# Designing a nanobody against the cation transport regulator ChaB

The target is ChaB, a cation transport regulator from Archaea. The site considered here spans helices, strands and loops, mixing aromatic side chains with polar and charged ones.

Target sequence: MPWNSTEDLPEDIRTNLPSKAQEIFLNAFNSAWTGPCKDKASERDPCAFQRAWDAVKNLYRQEGDNWVSKDSITACPVSYS

Starting nanobody: QVQLVESGGGLVQAGGSLRLSCAASRRSVSDYEMAWFRQAPGKEREFVAKIKKRSDTTTYGDSVKGRFTISRDKGKNTVYLQMDSLKPEDTAVYYCAASGLPLTSNNLYLFEYWGQGTQVTVSS

The predicted pose of the binder on its target:
């Protein structure tokens, strides 16, 4: 089911992704759930989650336990843990 | 980003055993929470087993506890699922998944990398 705001995202997502990445995740999930994934039956949720993560991965990379922006000009090294 | 390929699926008789492999490339399996999920026809994808990143701490779904064992081989960059005492209800497509997040739960939405799946069929 689509979520209304980033505050409705699961705790592991809210705790571990930057706020902007959470917005990207939310918007991509909701868009996929109601669009390309809507006719997937039991695969609808996996379909939408994959697209949400694909959207996040386009702009963020995994560094240790954190996700950080791929924009190296604006990325801060101290945001890594 | 890590890439995952499952293998080892097939047809097996009830009571038998099978070992699935999830070969990873581009990144070390030690840097991820590695998990197996499965999906039977018409059912939701369900959690099977997880091994924590950087440790050997494991977690299992209730329906497979005591029968399945997840393990990691750093040298081969591969995660295994040993499935013993197989039952017809274990019939499903099995998926390898990975998350870079330090997870506190096992929900499928927490995993950002997935393999293609491998079919396991258990005949009665």
């Amino acid at each position: 089911m689509p979520w209304n705001s980033t505050e409705d995202l699961p705790e592991d997502i809210r705790t571990n992704l930057p706020s902007k990445a959470q917005e990207i995740f939310l918007n991509a999930f909701n868009s996929a759930w109601t669009g390309p994934c809507k006719d997937k039956a039991s695969e609808r949720d996996p379909c939408a989650f994959q697209r949400a993560w694909d959207a996040v991965k386009n702009l963020y990379r995994q560094e240790g336990d954190n996700w950080v922006s791929k924009d190296s000009i604006t990325a801060c090294p101290v945001s890594y843990s | 980003q890590v890439q995952l390929v499952e293998s080892g699926g097939g047809l097996v008789q009830a009571g038998g055993s099978l070992r699935l492999s999830c070969a990873a490339s581009r990144r070390s399996v030690s840097d991820y929470e590695m998990a197996w999920f499965r999906q039977a026809p018409g059912k939701e994808r369900e959690f099977v087993a997880k091994i924590k990143k950087r440790s050997d701490t494991t977690t299992y779904g209730d329906s497979v506890k005591g029968r399945f064992t997840i393990s990691r081989d750093k040298g081969k960059n591969t995660v295994y699922l040993q499935m013993d005492s197989l039952k017809p209800e274990d019939t499903a497509v099995y998926y390898c998944a990975a998350s870079g997040l330090p997870l506190t739960s096992n929900n499928l939405y927490l995993f950002e990398y997935w393999g293609q799946g491998t079919q396991v069929t258990v005949s009665s």

Numbering is sequential along each chain and follows no antibody scheme. At the start, the binder's CDR3 loop lies across target Asp12, Phe49, Trp53 and Trp67, its CDR2 reaches target Asp65, and its framework meets target Ser42 and Pro46.

All structures and binding changes are computed rather than measured, reflecting how a structure prediction rates each variant's interface. Each variant is built on and compared with the current lead, the best design so far, which is initially the starting nanobody.

## 1. Binder position 105

What does asparagine in place of Ser105, in CDR3, do to binding?

Prediction: The substitution is predicted to be neutral and is not kept. Serine hydrogen-bonds to target Asp12 through both backbone and side chain, while asparagine retains the side-chain bond, which may suffice. Binder Arg54 and Pro102 lose their contacts with target Asp65 at no evident cost.

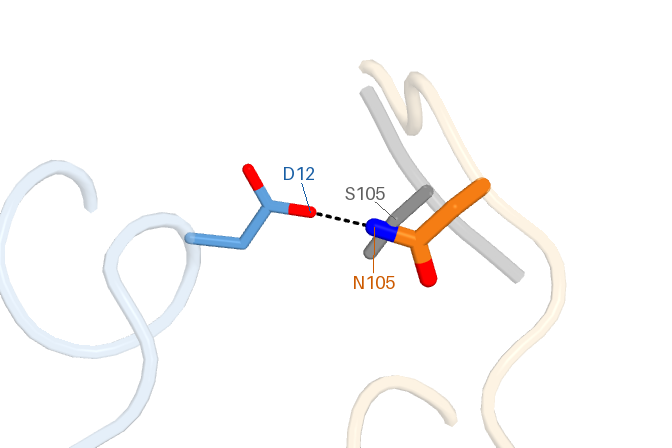
Asparagine (orange) in place of binder Ser105 (gray), with target Asp12 (blue). Throughout, dashed lines are the polar contacts of just the one model drawn; the description keeps to bonds found in a majority of the models.

## 2. Binder position 110

How does phenylalanine in place of Leu110, in CDR3, fare?

Prediction: Predicted binding is weaker, so leucine stays. It rests against target Asp12 and Ile13, whereas the variant cannot be placed reliably on the target. A rigid ring may fit here less well than a smaller, branched side chain.

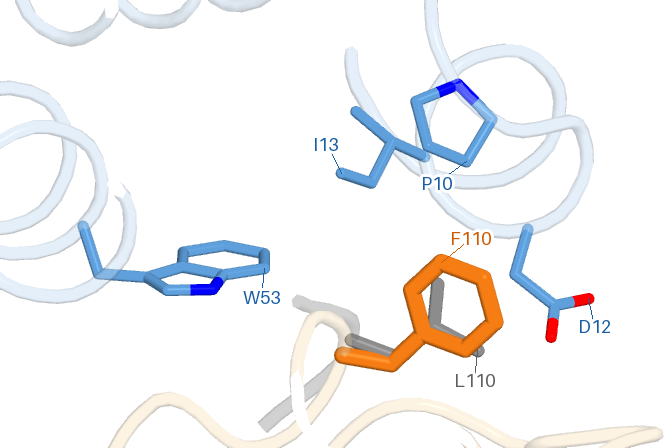
Phenylalanine in place of binder Leu110, with target Pro10, Asp12, Ile13 and Trp53.

## 3. Binder position 112

What follows from phenylalanine in place of Glu112, in CDR3?

Prediction: This is predicted to be deleterious, and the current lead stands. Glutamate lies against target Trp53 and Trp67 and makes a backbone hydrogen bond with target Lys57. A ring might seem a natural partner for tryptophans, but no dependable pose emerges to show such an interaction.

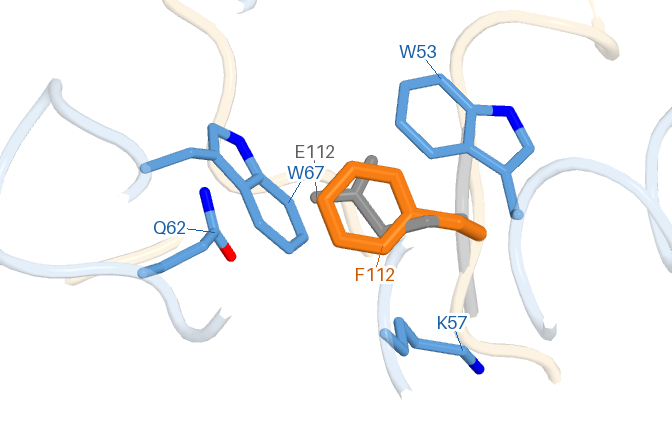
Phenylalanine in place of binder Glu112, with target Trp53, Lys57, Gln62 and Trp67.

## 4. Binder position 53

In CDR2, what is the effect of histidine in place of Lys53?

Prediction: The variant has weaker predicted binding and is set aside. Lysine forms a salt bridge with target Asp65. The variant's pose is uncertain, but histidine, shorter and mostly uncharged at neutral pH, is probably a poorer partner for that carboxylate.

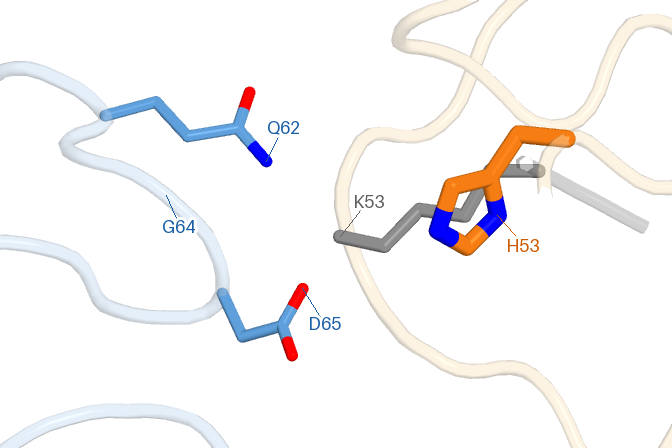
Histidine in place of binder Lys53, with target Gln62, Gly64 and Asp65.

## 5. Binder position 53

What about glutamine in place of Lys53?

Prediction: Predicted binding is again weaker, and lysine is retained. Glutamine can donate hydrogen bonds but cannot form a salt bridge with target Asp65. This complex is also too uncertain to inspect, although both replacements point to a role for the positive charge.

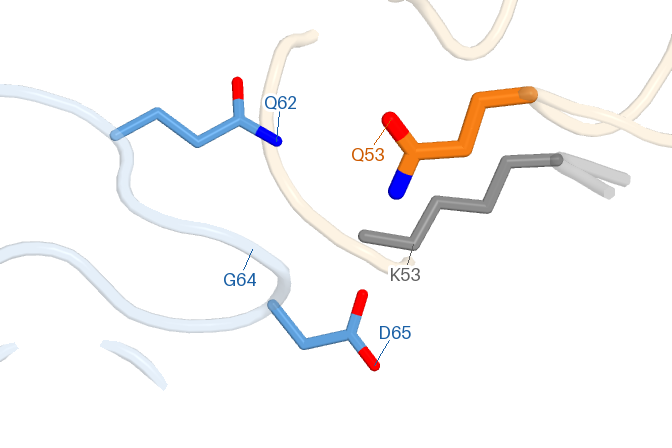
Glutamine in place of binder Lys53, with target Gln62, Gly64 and Asp65.

## 6. Binder position 100

How does isoleucine in place of Gly100, in CDR3, fare?

Prediction: The substitution is predicted to be beneficial, and this variant becomes the current lead. Glycine offers only a backbone hydrogen bond to target Gln62. Isoleucine instead nestles against target Gln62, Asn66 and Trp67, plausibly filling vacant space beside the strands.

Nearby, binder Tyr32 gains packing and a hydrogen bond with target Gln62, and binder Glu112 gains a hydrogen bond to target Trp67. Binder Glu44 and Pro102 lose touch with target Ser42 and Asp65, respectively.

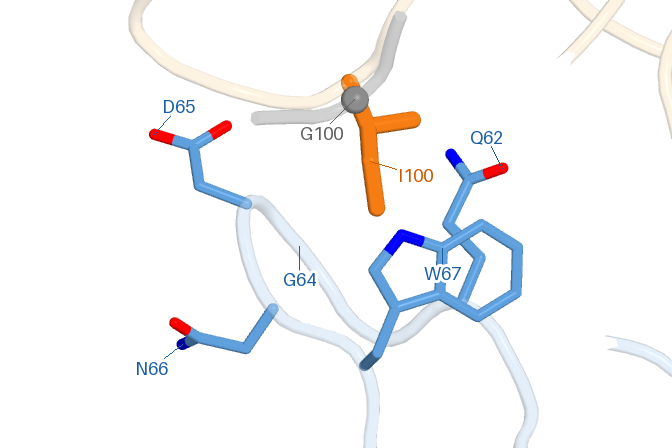
Isoleucine in place of binder Gly100, with target Gln62, Asp65, Asn66 and Trp67.

## 7. Binder position 100

What happens with serine in place of Ile100?

Prediction: Predicted binding is weaker, so isoleucine is carried forward. Serine touches target Gln62 and hydrogen-bonds to it and to target Trp67, but gives up the packing against Asn66 and Trp67. Binder Glu112 also loses its hydrogen bond to that tryptophan, and binder Tyr113 its contact with it. The new polar bonds apparently do not repay the lost packing.

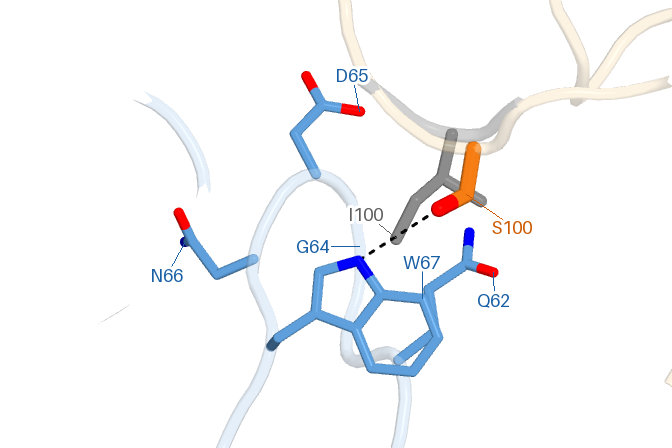
Serine in place of binder Ile100, with target Gln62, Asp65, Asn66 and Trp67.

## 8. Binder position 112

What does aspartate in place of Glu112 do?

Prediction: Predicted binding is far weaker, and glutamate stays. In the current lead it contacts target Trp53 and Trp67, hydrogen-bonds to the latter and keeps its backbone bond with target Lys57. Aspartate yields no trustworthy pose. Since it has the same charge but is one carbon shorter, reach probably matters here.

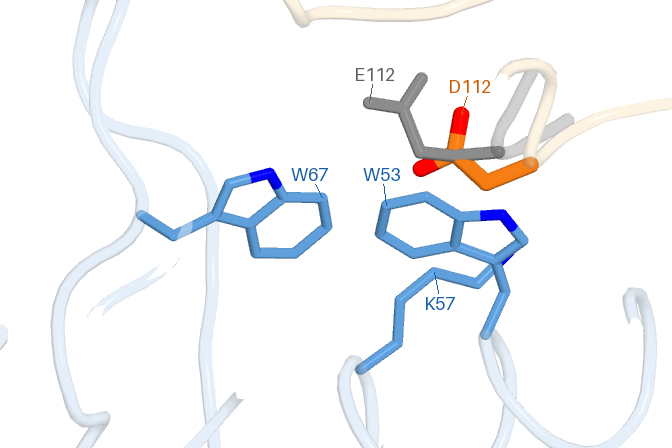
Aspartate in place of binder Glu112, with target Trp53, Lys57 and Trp67.

## 9. Binder position 102

How does the design respond to asparagine in place of Pro102, in CDR3?

Prediction: Predicted binding is essentially unchanged, and the current lead stands. Proline leans on target Asn16, while asparagine only grazes target Asp12, Asn16 and Asp65. Binder Glu44 regains contact with target Ser42. The proline's packing thus seems to contribute little.

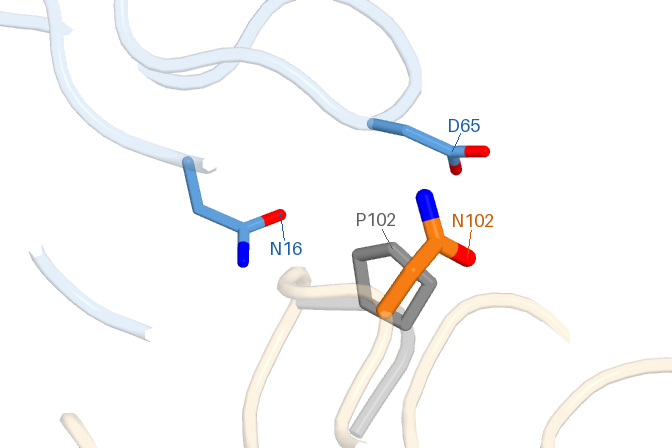
Asparagine in place of binder Pro102, with target Asn16 and Asp65.

## 10. Binder position 110

With binder Ile100 now present, what does phenylalanine in place of Leu110 do?

Prediction: It is once more predicted to be deleterious and is dropped. This time there is a pose to inspect: the ring keeps leucine's contacts with target Asp12 and Ile13 and adds target Pro10. Binder Gln39, however, loses its hydrogen bond to the backbone of target Ser42. The extra bulk may shift how the nanobody sits.

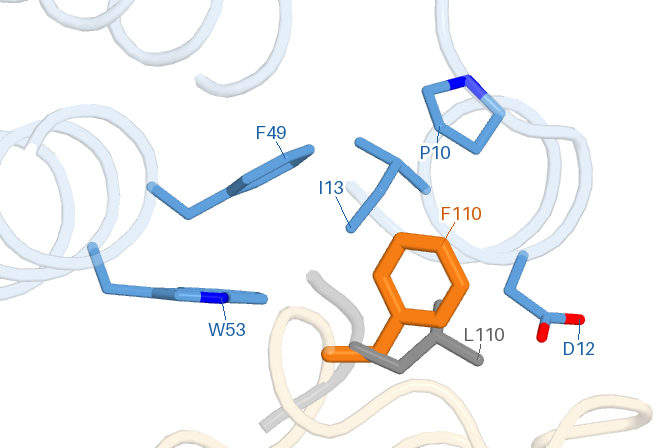
Phenylalanine in place of binder Leu110, with target Pro10, Asp12, Ile13, Phe49 and Trp53.

## 11. Binder position 32

In CDR1, what comes of phenylalanine in place of Tyr32?

Prediction: Weaker predicted binding leaves tyrosine in the current lead. Tyrosine lies against target Gln62 and hydrogen-bonds to it, whereas phenylalanine, lacking the hydroxyl, hardly reaches it. Binder Glu112 switches its hydrogen bond from target Trp67 to Gln62, and binder Ile100 and Tyr113 lose contact with target Asn66 and Trp67, respectively. The hydroxyl seems to help organize this patch.

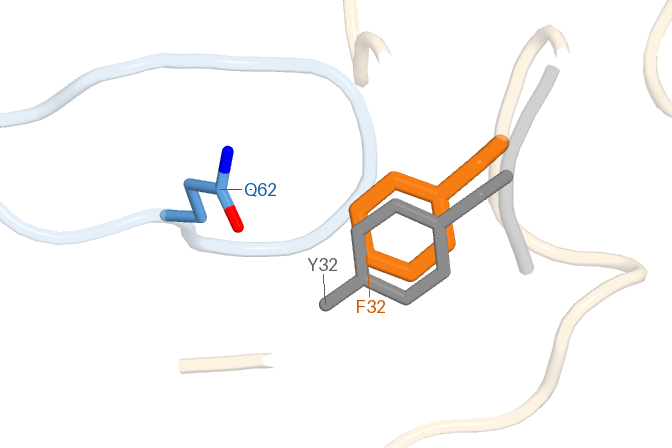
Phenylalanine in place of binder Tyr32, with target Gln62.

## 12. Binder position 109

What is the effect of histidine in place of Tyr109, in CDR3?

Prediction: Histidine is predicted to be deleterious and is not adopted. Both residues sit against target Pro10 and Phe49 and make a backbone hydrogen bond with target Trp53. The contacts do not explain the difference.

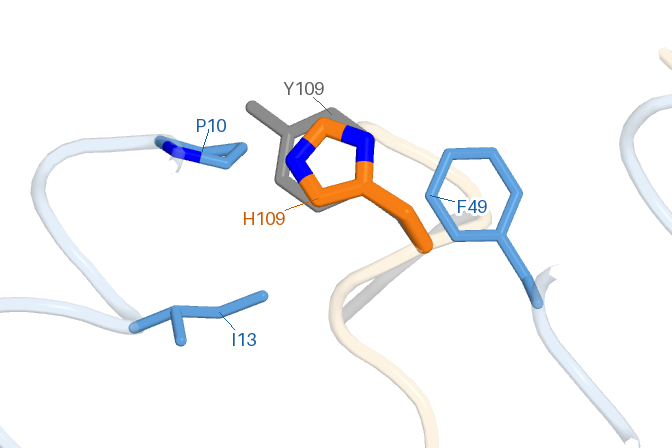
Histidine in place of binder Tyr109, with target Pro10, Ile13 and Phe49.

## 13. Binder position 112

With binder Ile100 present, how does phenylalanine in place of Glu112 fare?

Prediction: Predicted binding is far weaker, so glutamate remains. Again the complex has no well-defined arrangement. Phenylalanine cannot supply the side-chain hydrogen bond that glutamate now makes to target Trp67, which may be why the penalty exceeds that in the starting design.

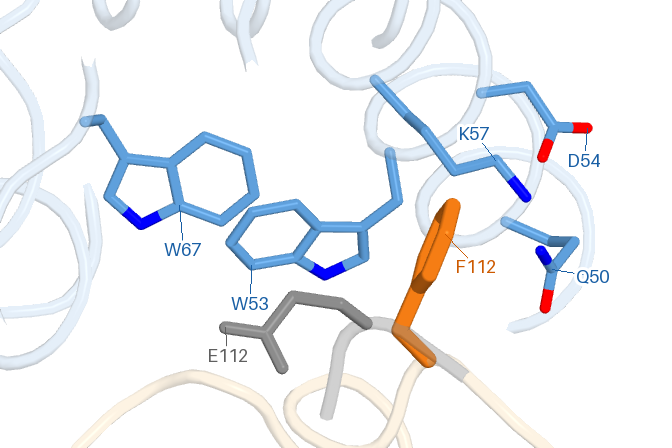
Phenylalanine in place of binder Glu112, with target Gln50, Trp53, Asp54, Lys57 and Trp67.

## 14. Binder position 54

What happens with asparagine in place of Arg54, in CDR2?

Prediction: This substitution is predicted to be deleterious, and arginine stays. Its salt bridge with target Asp65 disappears, and the shorter, neutral asparagine finds no lasting partner. Binder Ile100 and Leu101 also lose contact with target Asn66 and Trp53, respectively. A long, positive side chain appears to suit this acidic loop.

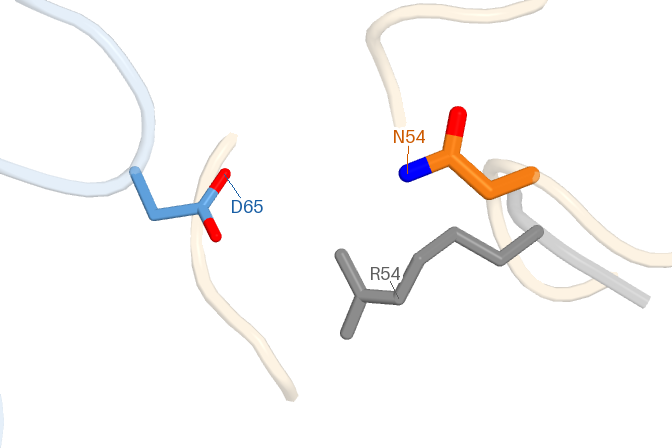
Asparagine in place of binder Arg54, with target Asp65.

## 15. Binder position 109

What follows from proline in place of Tyr109?

Prediction: Predicted binding is far stronger, making this variant the current lead. Proline keeps tyrosine's contact with target Phe49, trades target Pro10 for Pro46, and lacks the backbone hydrogen bond with target Trp53. Neighboring binder Leu108 moves from target Phe49 to Pro10.

Farther off, binder Gln39 gains a hydrogen bond to target Glu43, binder Ile100 reaches target Asp65, and binder Ser105 loses its side-chain bond to target Asp12. Proline's compact, nonpolar ring restricts the backbone and may hold CDR3 in a better-fitting shape, which neither tyrosine nor histidine would enforce.

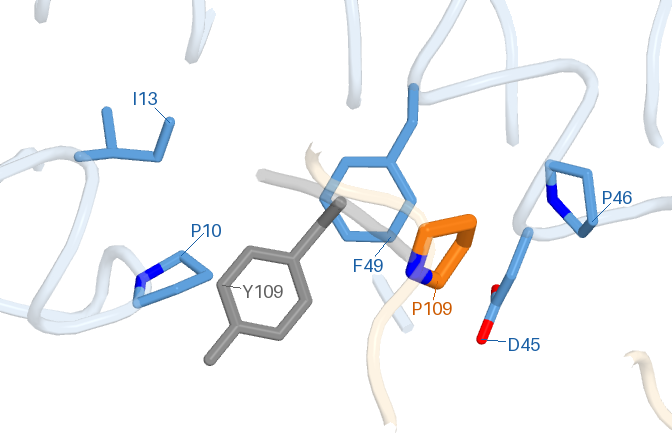
Proline in place of binder Tyr109, with target Pro10, Ile13, Asp45, Pro46 and Phe49.

## 16. Binder position 100

What does glutamine in place of Ile100 do?

Prediction: It is predicted to be strongly deleterious, so isoleucine is retained. Isoleucine spans target Gln62, Asp65, Asn66 and Trp67, while glutamine touches and hydrogen-bonds to Gln62 alone. Binder Tyr32 loses its hold on that residue, and binder Gln39 its bond to target Glu43, although binder Leu108 regains target Phe49. As with serine, polar bonding seems a poor exchange for broad nonpolar packing.

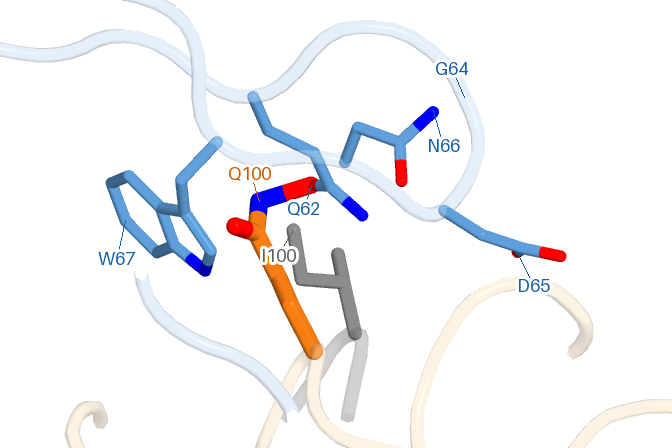
Glutamine in place of binder Ile100, with target Gln62, Asp65, Asn66 and Trp67.

## 17. Binder position 101

How does the design respond to asparagine in place of Leu101, in CDR3?

Prediction: The variant has far weaker predicted binding and is set aside. Leucine fits against target Asn16, Trp53 and Trp67, but with asparagine the binder's placement is unresolved. The side chains are similar in size, so a likely cause is the polar amide replacing hydrocarbon beside the tryptophans.

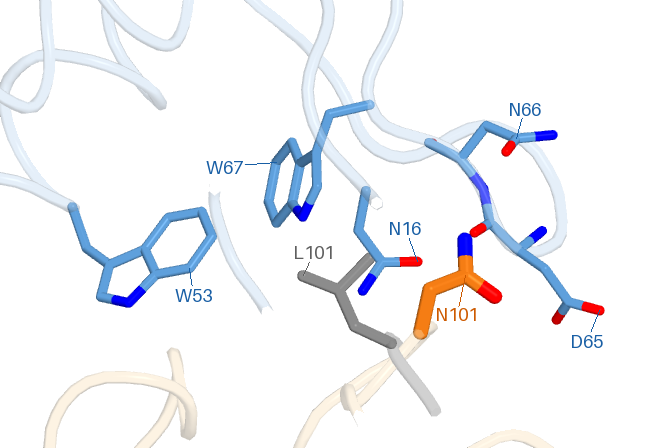
Asparagine in place of binder Leu101, overlaid on the earlier design's pose, with target Asn16, Trp53 and Trp67.

## The final design

The best design overall is variant 15, with isoleucine in place of Gly100 and proline in place of Tyr109. Its predicted binding is far stronger than that of the starting nanobody, and its interface is modelled with moderate confidence.

Final sequence: QVQLVESGGGLVQAGGSLRLSCAASRRSVSDYEMAWFRQAPGKEREFVAKIKKRSDTTTYGDSVKGRFTISRDKGKNTVYLQMDSLKPEDTAVYYCAASILPLTSNNLPLFEYWGQGTQVTVSS

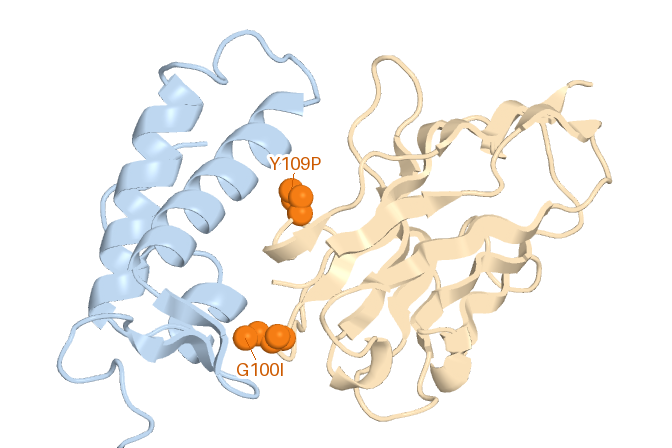
The whole final complex, with the target pale blue, the binder pale orange and the substituted binder side chains, Ile100 and Pro109, as orange spheres.

## What ChaB wants from a binder

The predictions favor an interface carried mainly by CDR3. Binder Ile100 and Leu101 supply branched, nonpolar side chains around target Trp67, while binder Pro109 and Leu110 cover target Pro46, Phe49, Pro10 and Ile13. At binder position 112 they favor glutamate, apparently for its ability to lie against the tryptophans while reaching a hydrogen bond.

Around this core, they favor binder Tyr32, with its hydroxyl at target Gln62, and the positive binder Lys53 and Arg54 beside target Asp65. Binder positions 102 and 105 tolerate asparagine without gain. Binder Thr104 and the framework also make contacts, but their importance is untested.

The predictions argue against polar replacements at binder positions 100 and 101, phenylalanine at 32, 110 or 112, histidine at 109, a shorter acid at 112, and loss of positive charge at 53 or 54.